# Nanobody substitutions against a glyoxalase-family protein

The target was a glyoxalase/fosfomycin resistance/dioxygenase domain-containing protein from Tulasnella calospora MUT 4182.

Target sequence: MSSSSMVGLDHLGIEVPADSFDKVLKTYLTILGPLGVEERYRVANSDKRTVVGIGLATKPFLWLTESKADAVDPRPAHIAITADTRAQVDEFHKLAMEQGLKCNGTPGLREHYHPNYYGAFVIDQMGNNLEVVKHLPEEAA

Starting nanobody, numbered sequentially: DVQLQESGGGLVQAGGSLRLSCAASGSVSNFFTMGWWRQAPGKEREFVARIFSGGLTSLADSVKGRFTISIDSAENTLALQMNRLKPEDTAVYYCFAKGFNDYWGQGTQVTVSS

Predicted starting complex, target first:
Amino acid sequence: MSSSSMVGLDHLGIEVPADSFDKVLKTYLTILGPLGVEERYRVANSDKRTVVGIGLATKPFLWLTESKADAVDPRPAHIAITADTRAQVDEFHKLAMEQGLKCNGTPGLREHYHPNYYGAFVIDQMGNNLEVVKHLPEEAA
Amino acid sequence: DVQLQESGGGLVQAGGSLRLSCAASGSVSNFFTMGWWRQAPGKEREFVARIFSGGLTSLADSVKGRFTISIDSAENTLALQMNRLKPEDTAVYYCFAKGFNDYWGQGTQVTVSS
């Protein structure tokens, strides 16, 4: 067995207002569902705020933490998640539009990044720029 | 230099309604969030409601179901619709906007009498 590096982004956390937590969580699970993202972990932390980890079966890589309604608002983030197929990018955007989110970039090539960059962008309910992207060439059908 | 100006405060009987407005000198779309805070005499300023740039709204438990926050992009204003007002809603109401900097209005008085 060869050794491999364990260095990499392990997870990302975002805070969500308590009175909207279930709504935002449902939207995330819906629009990221085509990627196989599901709720994987749920816990109340030491101050009784709900924390939910979502992601793939092997790793919850995105964590939503309940925050107080009056908490200092986070500056919006840009969050990009890799897709396996261009169809997954398309379905992410389609489901986001059905959820009433604002389009920030329709599915398509962004060749100025690199020749096969195929991505879509939406603004979530809190203002974050959420992206799904396929970097490798689309596989032959 | 952003300036926020509240209007619509006044005296109202318990059970009545008021609508507050906040005019911004810059575009409301430039902020990460806008909202309303209030301060009663002898108390700390407290959160009332906010709206995120993505459209999500969040309200304090004490006003949930009675107050509604909205943005009118065409008029470039933030609004707070206050229904079923109670004497404990009496306070100075401040418009707040957060972008790279924080901005506060000067406040408008709301007084709810029995």

All structures and binding outcomes here were computed, and none was measured.

## S53H

In the S53H variant, the binder's predicted hold on the target was far weaker. Ser53, in the binder's CDR2, had only grazed the target's Met126 and Gly127. With histidine, no reliable complex emerged, perhaps because there was too little room for a ring.

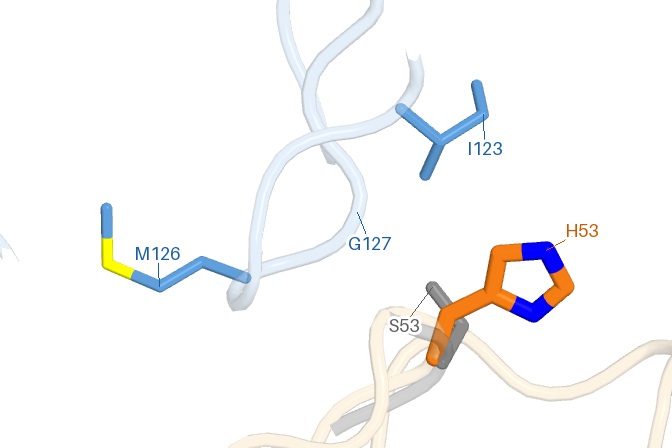
S53H beside target Ile123, Met126 and Gly127, with the old side chain gray, the new one orange and target residues blue. Each close-up shows one of several predicted models, with close polar atoms joined by dashes; only those that persist from model to model count as bonds in the text.

## S53V/S58P

One would expect S53V/S58P to bind much more weakly than the parent. Valine added branching near target Met126, while proline removed the CDR2 hydroxyl that had hydrogen-bonded to target Asp19 and constrained the backbone. Either could explain the lack of a convincing pose.

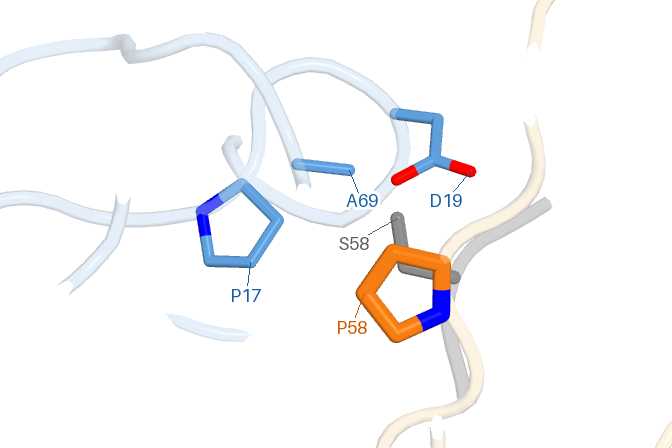
S58P with target Pro17, Asp19 and Ala69.

## F52K

Against the target, F52K was predicted to perform far worse than the parent. The CDR2 ring of Phe52 had rested on target Pro17 and Met126. Lysine put a flexible, charged side chain on this nonpolar patch, a plausible reason why the binder's placement became uncertain.

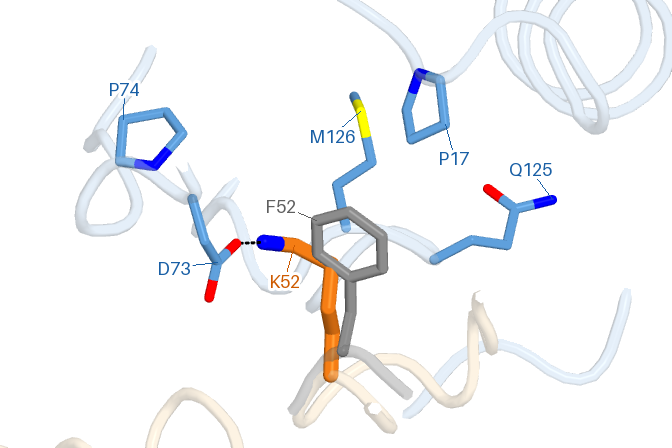
F52K with target Pro17, Asp73, Pro74, Gln125 and Met126.

## G54L/K98Y/F100Y

In the models, G54L/K98Y/F100Y seemed to strongly disfavor complex formation relative to the parent. Gly54 in CDR2 had skimmed target residues Ile123 through Gly127. In CDR3, Lys98 had lain against target Asp73, and Phe100 against Arg75. The variant added bulk at all three sites and removed a positive charge beside an aspartate. It had no dependable pose, and no single substitution could be blamed.

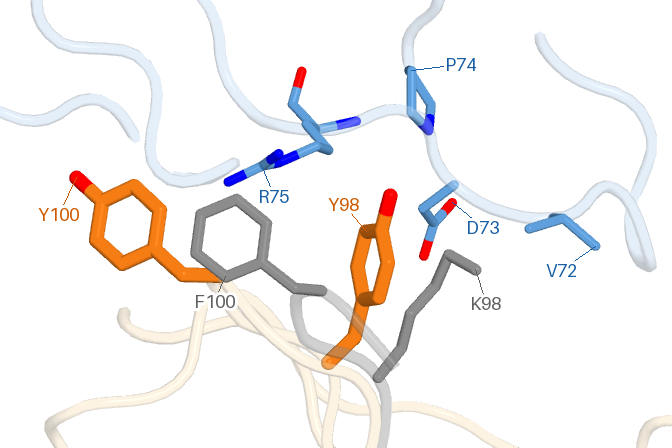
K98Y and F100Y with target Val72, Asp73, Pro74 and Arg75.

## G54N

G54N alone likely made the nanobody a far looser binder than the parent, with no well-defined complex predicted. Glycine's light contact with the target's Ile123–Gly127 stretch may have depended on having no side chain. It can also adopt backbone angles that are costly for most other residues.

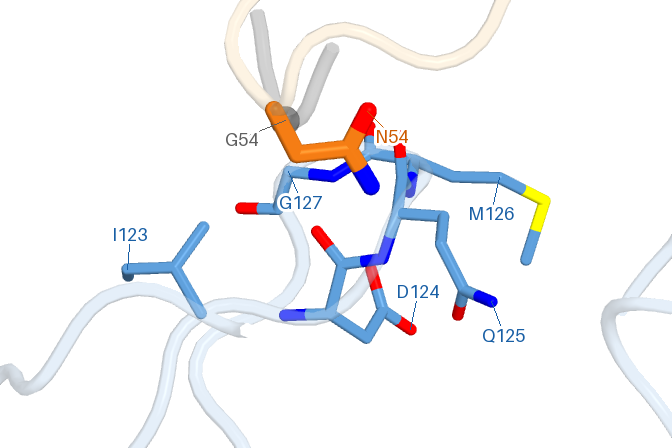
G54N laid onto the parent's pose, beside target Ile123 through Gly127.

## F32M/F52Y

Carrying F32M/F52Y, the binder was predicted to bind far worse than the parent. Methionine replaced a CDR1 ring that had leaned on target Arg75 and Pro76, and tyrosine added a hydroxyl to the ring on Pro17 and Met126. The lost flat surface or the added polarity might explain why no clear pose formed.

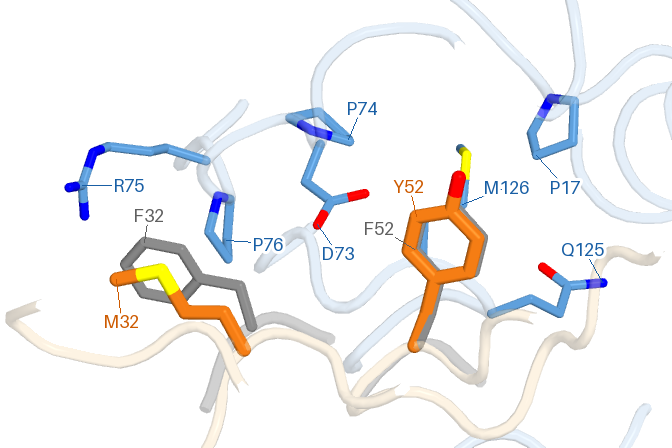
F32M and F52Y with target Pro17, Asp73 through Pro76, Gln125 and Met126.

## F52L/L56T

With F52L/L56T, the modelled grip on the target was much weaker. Leu56 in CDR2 had nestled against target Pro17, Ser20, Val24 and Gln125, and shared a backbone hydrogen bond with Gln125. Threonine is shorter and more polar, and leucine at 52 lacks the ring. Together they probably stripped too much nonpolar surface from around Pro17, and the binder found no settled position.

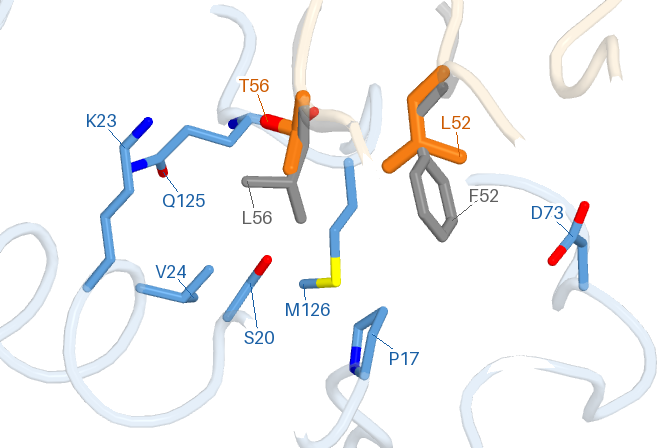
F52L and L56T laid onto the parent's pose, near target Pro17, Ser20, Val24, Gln125 and Met126.

## F32L/T33L/F100Y

F32L/T33L/F100Y would be expected to bind far less tightly than the parent. In CDR1, it removed both the ring on target Arg75 and Pro76 and the Thr33 hydroxyl that had hydrogen-bonded to target Asp73. It also made the CDR3 ring beside Arg75 more polar. All three touched the same target loop, and without a credible pose their effects could not be separated.

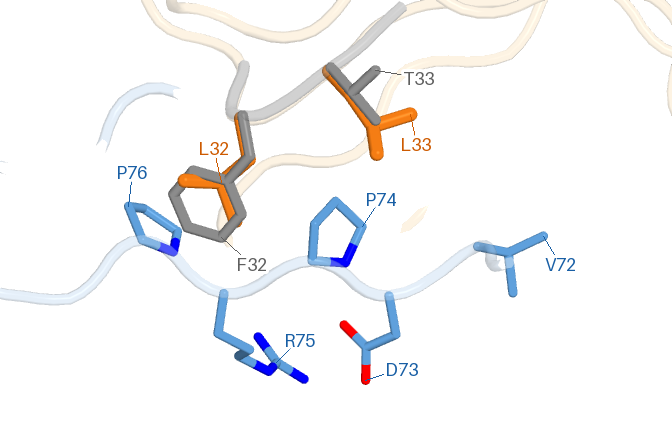
F32L and T33L with target Val72 through Pro76.

## S53T

S53T fared far worse than the parent in the predictions. Threonine kept serine's hydroxyl and added just a methyl group near target Met126 and Gly127, yet no reliable complex emerged. Together with histidine and valine, this suggested that position 53 had little tolerance for anything larger than serine.

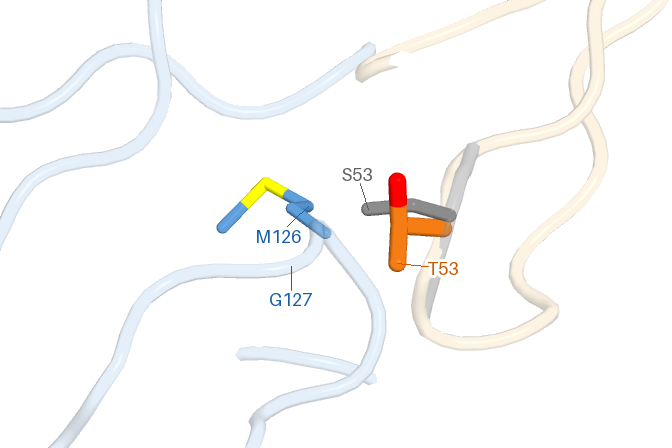
S53T beside target Met126 and Gly127.

## L59Q

Relative to the parent, L59Q appeared to favor complex formation in the models, and it became the new parent. This CDR2 residue hydrogen-bonded to target Asp19 through its backbone both before and after, so the contacts did not explain the gain. Glutamine may simply have suited the polar surroundings better.

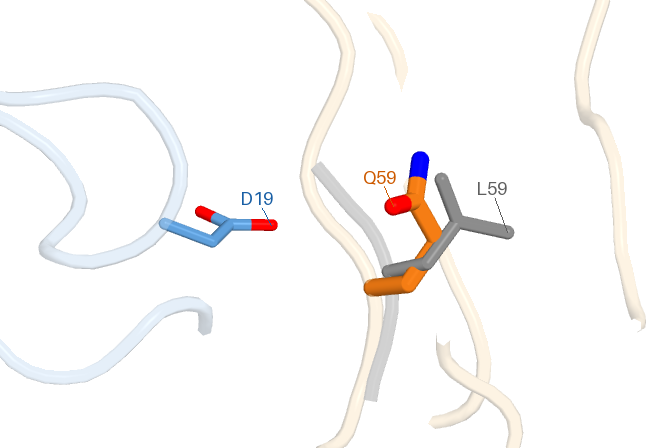
L59Q beside target Asp19.

## T33S/S53G/S58A

T33S/S53G/S58A likely made a tighter binder than the L59Q parent, according to the prediction, and all three substitutions were carried forward. In that parent's model, Thr33 sat against target Pro74, and serine kept this contact. Gly53 still brushed target Met126 and Gly127, though no longer Pro76. Ala58 gave up serine's contact with target Pro17 and its hydrogen bond to Asp19, only grazing Ala69.

Elsewhere, the binder's Thr57 and Gln59 lost their backbone hydrogen bonds to target Ser20 and Asp19, respectively, while Gly54 gained a backbone-to-backbone bond with target Gln125. Smaller side chains may have let CDR2 settle toward Gln125, though no substitution could be credited alone.

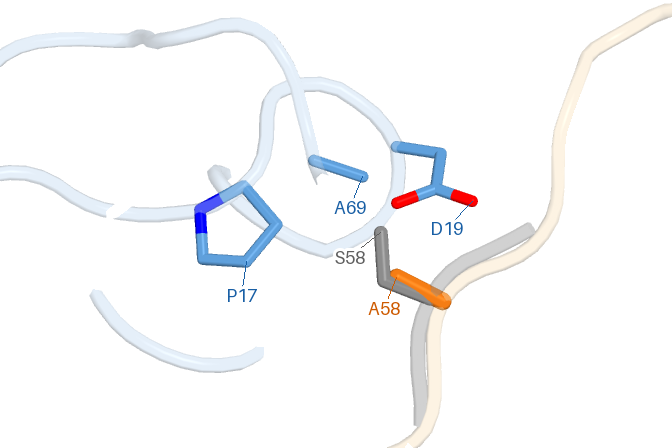
S58A with target Pro17, Asp19 and Ala69.

## G54D/K98L

With G54D/K98L added, the binder was computed to bind much worse than its new parent and had no trustworthy pose. Gly54 had supplied the backbone bond to target Gln125, and Lys98 had by then been resting on target Pro74. Aspartate brought bulk and negative charge near target Asp124, while leucine removed a positive charge. Either could have hurt.

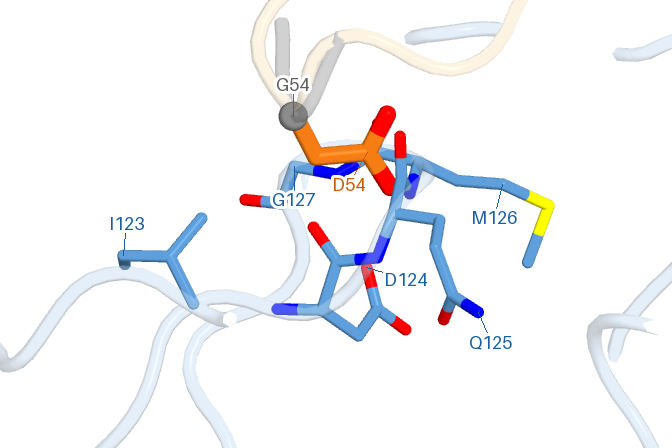
G54D laid onto the parent's pose, beside target Ile123 through Gly127.

## G54N/A58S/K98S

In the G54N/A58S/K98S variant, the predicted hold was far weaker, and the complex was poorly defined. Position 58, near target Ala69, regained its original serine, while Ser98 offered little to lay against Pro74. Asparagine replaced the glycine bonded to target Gln125. Its earlier result alone made it the leading suspect, though that had been in a different parent.

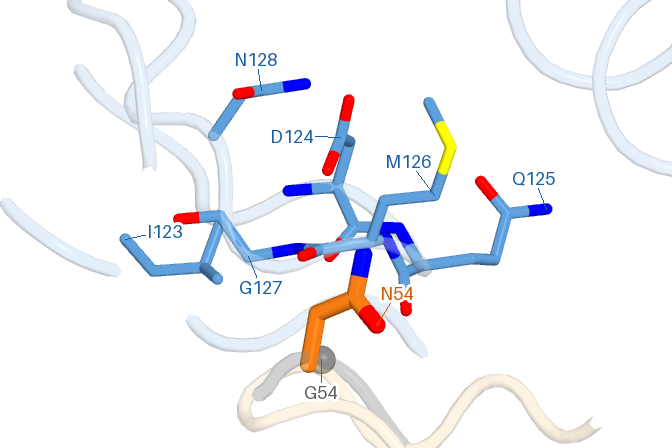
G54N laid onto the parent's pose, beside target Ile123 through Asn128.

## S33T/G54S

One would expect much weaker binding from S33T/G54S than from the parent, and no convincing pose was found. Threonine at 33 had already been accommodated against target Pro74 in an earlier parent. That pointed toward Ser54, suggesting that even a small side chain disturbed the backbone's approach to target Gln125.

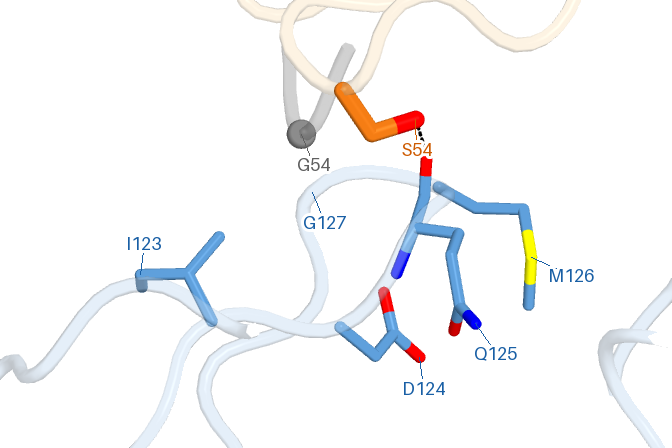
G54S beside target Ile123 through Gly127.

## F32W/G99E

Against the target, F32W/G99E was predicted to outperform the parent, and both substitutions were kept. Trp32 lay on target Pro74, Arg75 and Pro76, as phenylalanine had, and its broader ring may have covered them more fully. In CDR3, Gly99 had grazed Arg75, whereas Glu99 made no consistent target contact. Tryptophan was the more obvious explanation, but it was never tested alone.

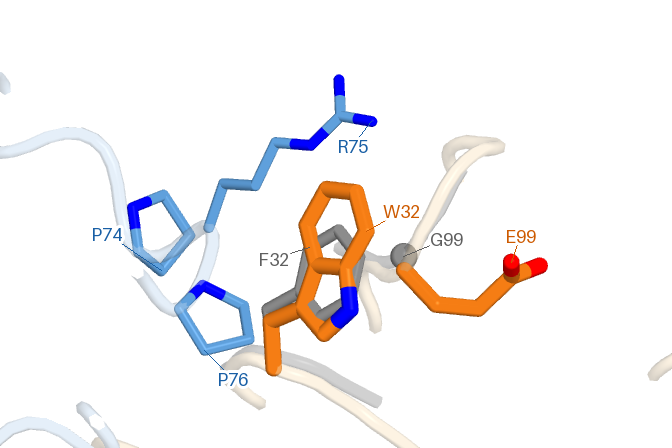
F32W and G99E with target Pro74, Arg75 and Pro76.

## The final design

The best design overall carried F32W/T33S/S53G/S58A/L59Q/G99E. It had a confidently modelled interface and was predicted to bind far better than the starting nanobody.

Final sequence: DVQLQESGGGLVQAGGSLRLSCAASGSVSNFWSMGWWRQAPGKEREFVARIFGGGLTAQADSVKGRFTISIDSAENTLALQMNRLKPEDTAVYYCFAKEFNDYWGQGTQVTVSS

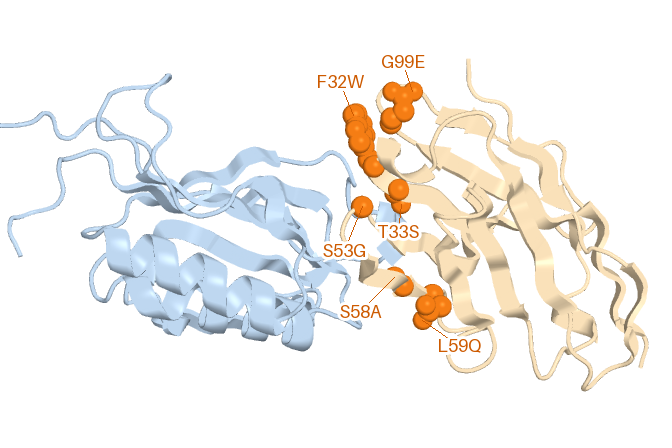
The final complex, with the target pale blue, the binder pale orange and side chains that differ from the start as orange spheres.

## What this target wants from a binder

The predictions favored nonpolar packing on two patches. On the target's Pro74–Pro76 loop, that meant a large aromatic at binder position 32, with the small Ser33 and the long Lys98 against Pro74. Around target Pro17, Val24 and Met126, it meant keeping Phe52 and Leu56.

Between those two residues, the predictions favored a compact CDR2, with glycine or serine at 53 and glycine at 54. In the final model, the backbones of Gly55 and Leu56 made the hydrogen bonds to target Gln125. Ala58 and Gln59 were both part of improved designs, and the hydrogen bonds from these positions to target Asp19 appeared dispensable.

Supporting contacts came from positions that were never varied. The binder's Arg50 hydrogen-bonded to the backbone of target Ala69 and Val72, and framework Phe47 rested on Ala69 and Asp70. Framework Lys64 formed a salt bridge with target Asp19, although the binder's Asp61 placed a like charge nearby.

The predictions argued most clearly against enlarging position 53 beyond serine, adding a side chain at 54 or putting lysine at 52. Losing the ring at 32, or replacing Leu56, Lys98 or Phe100, also looked risky, but those changes were only tested in combinations.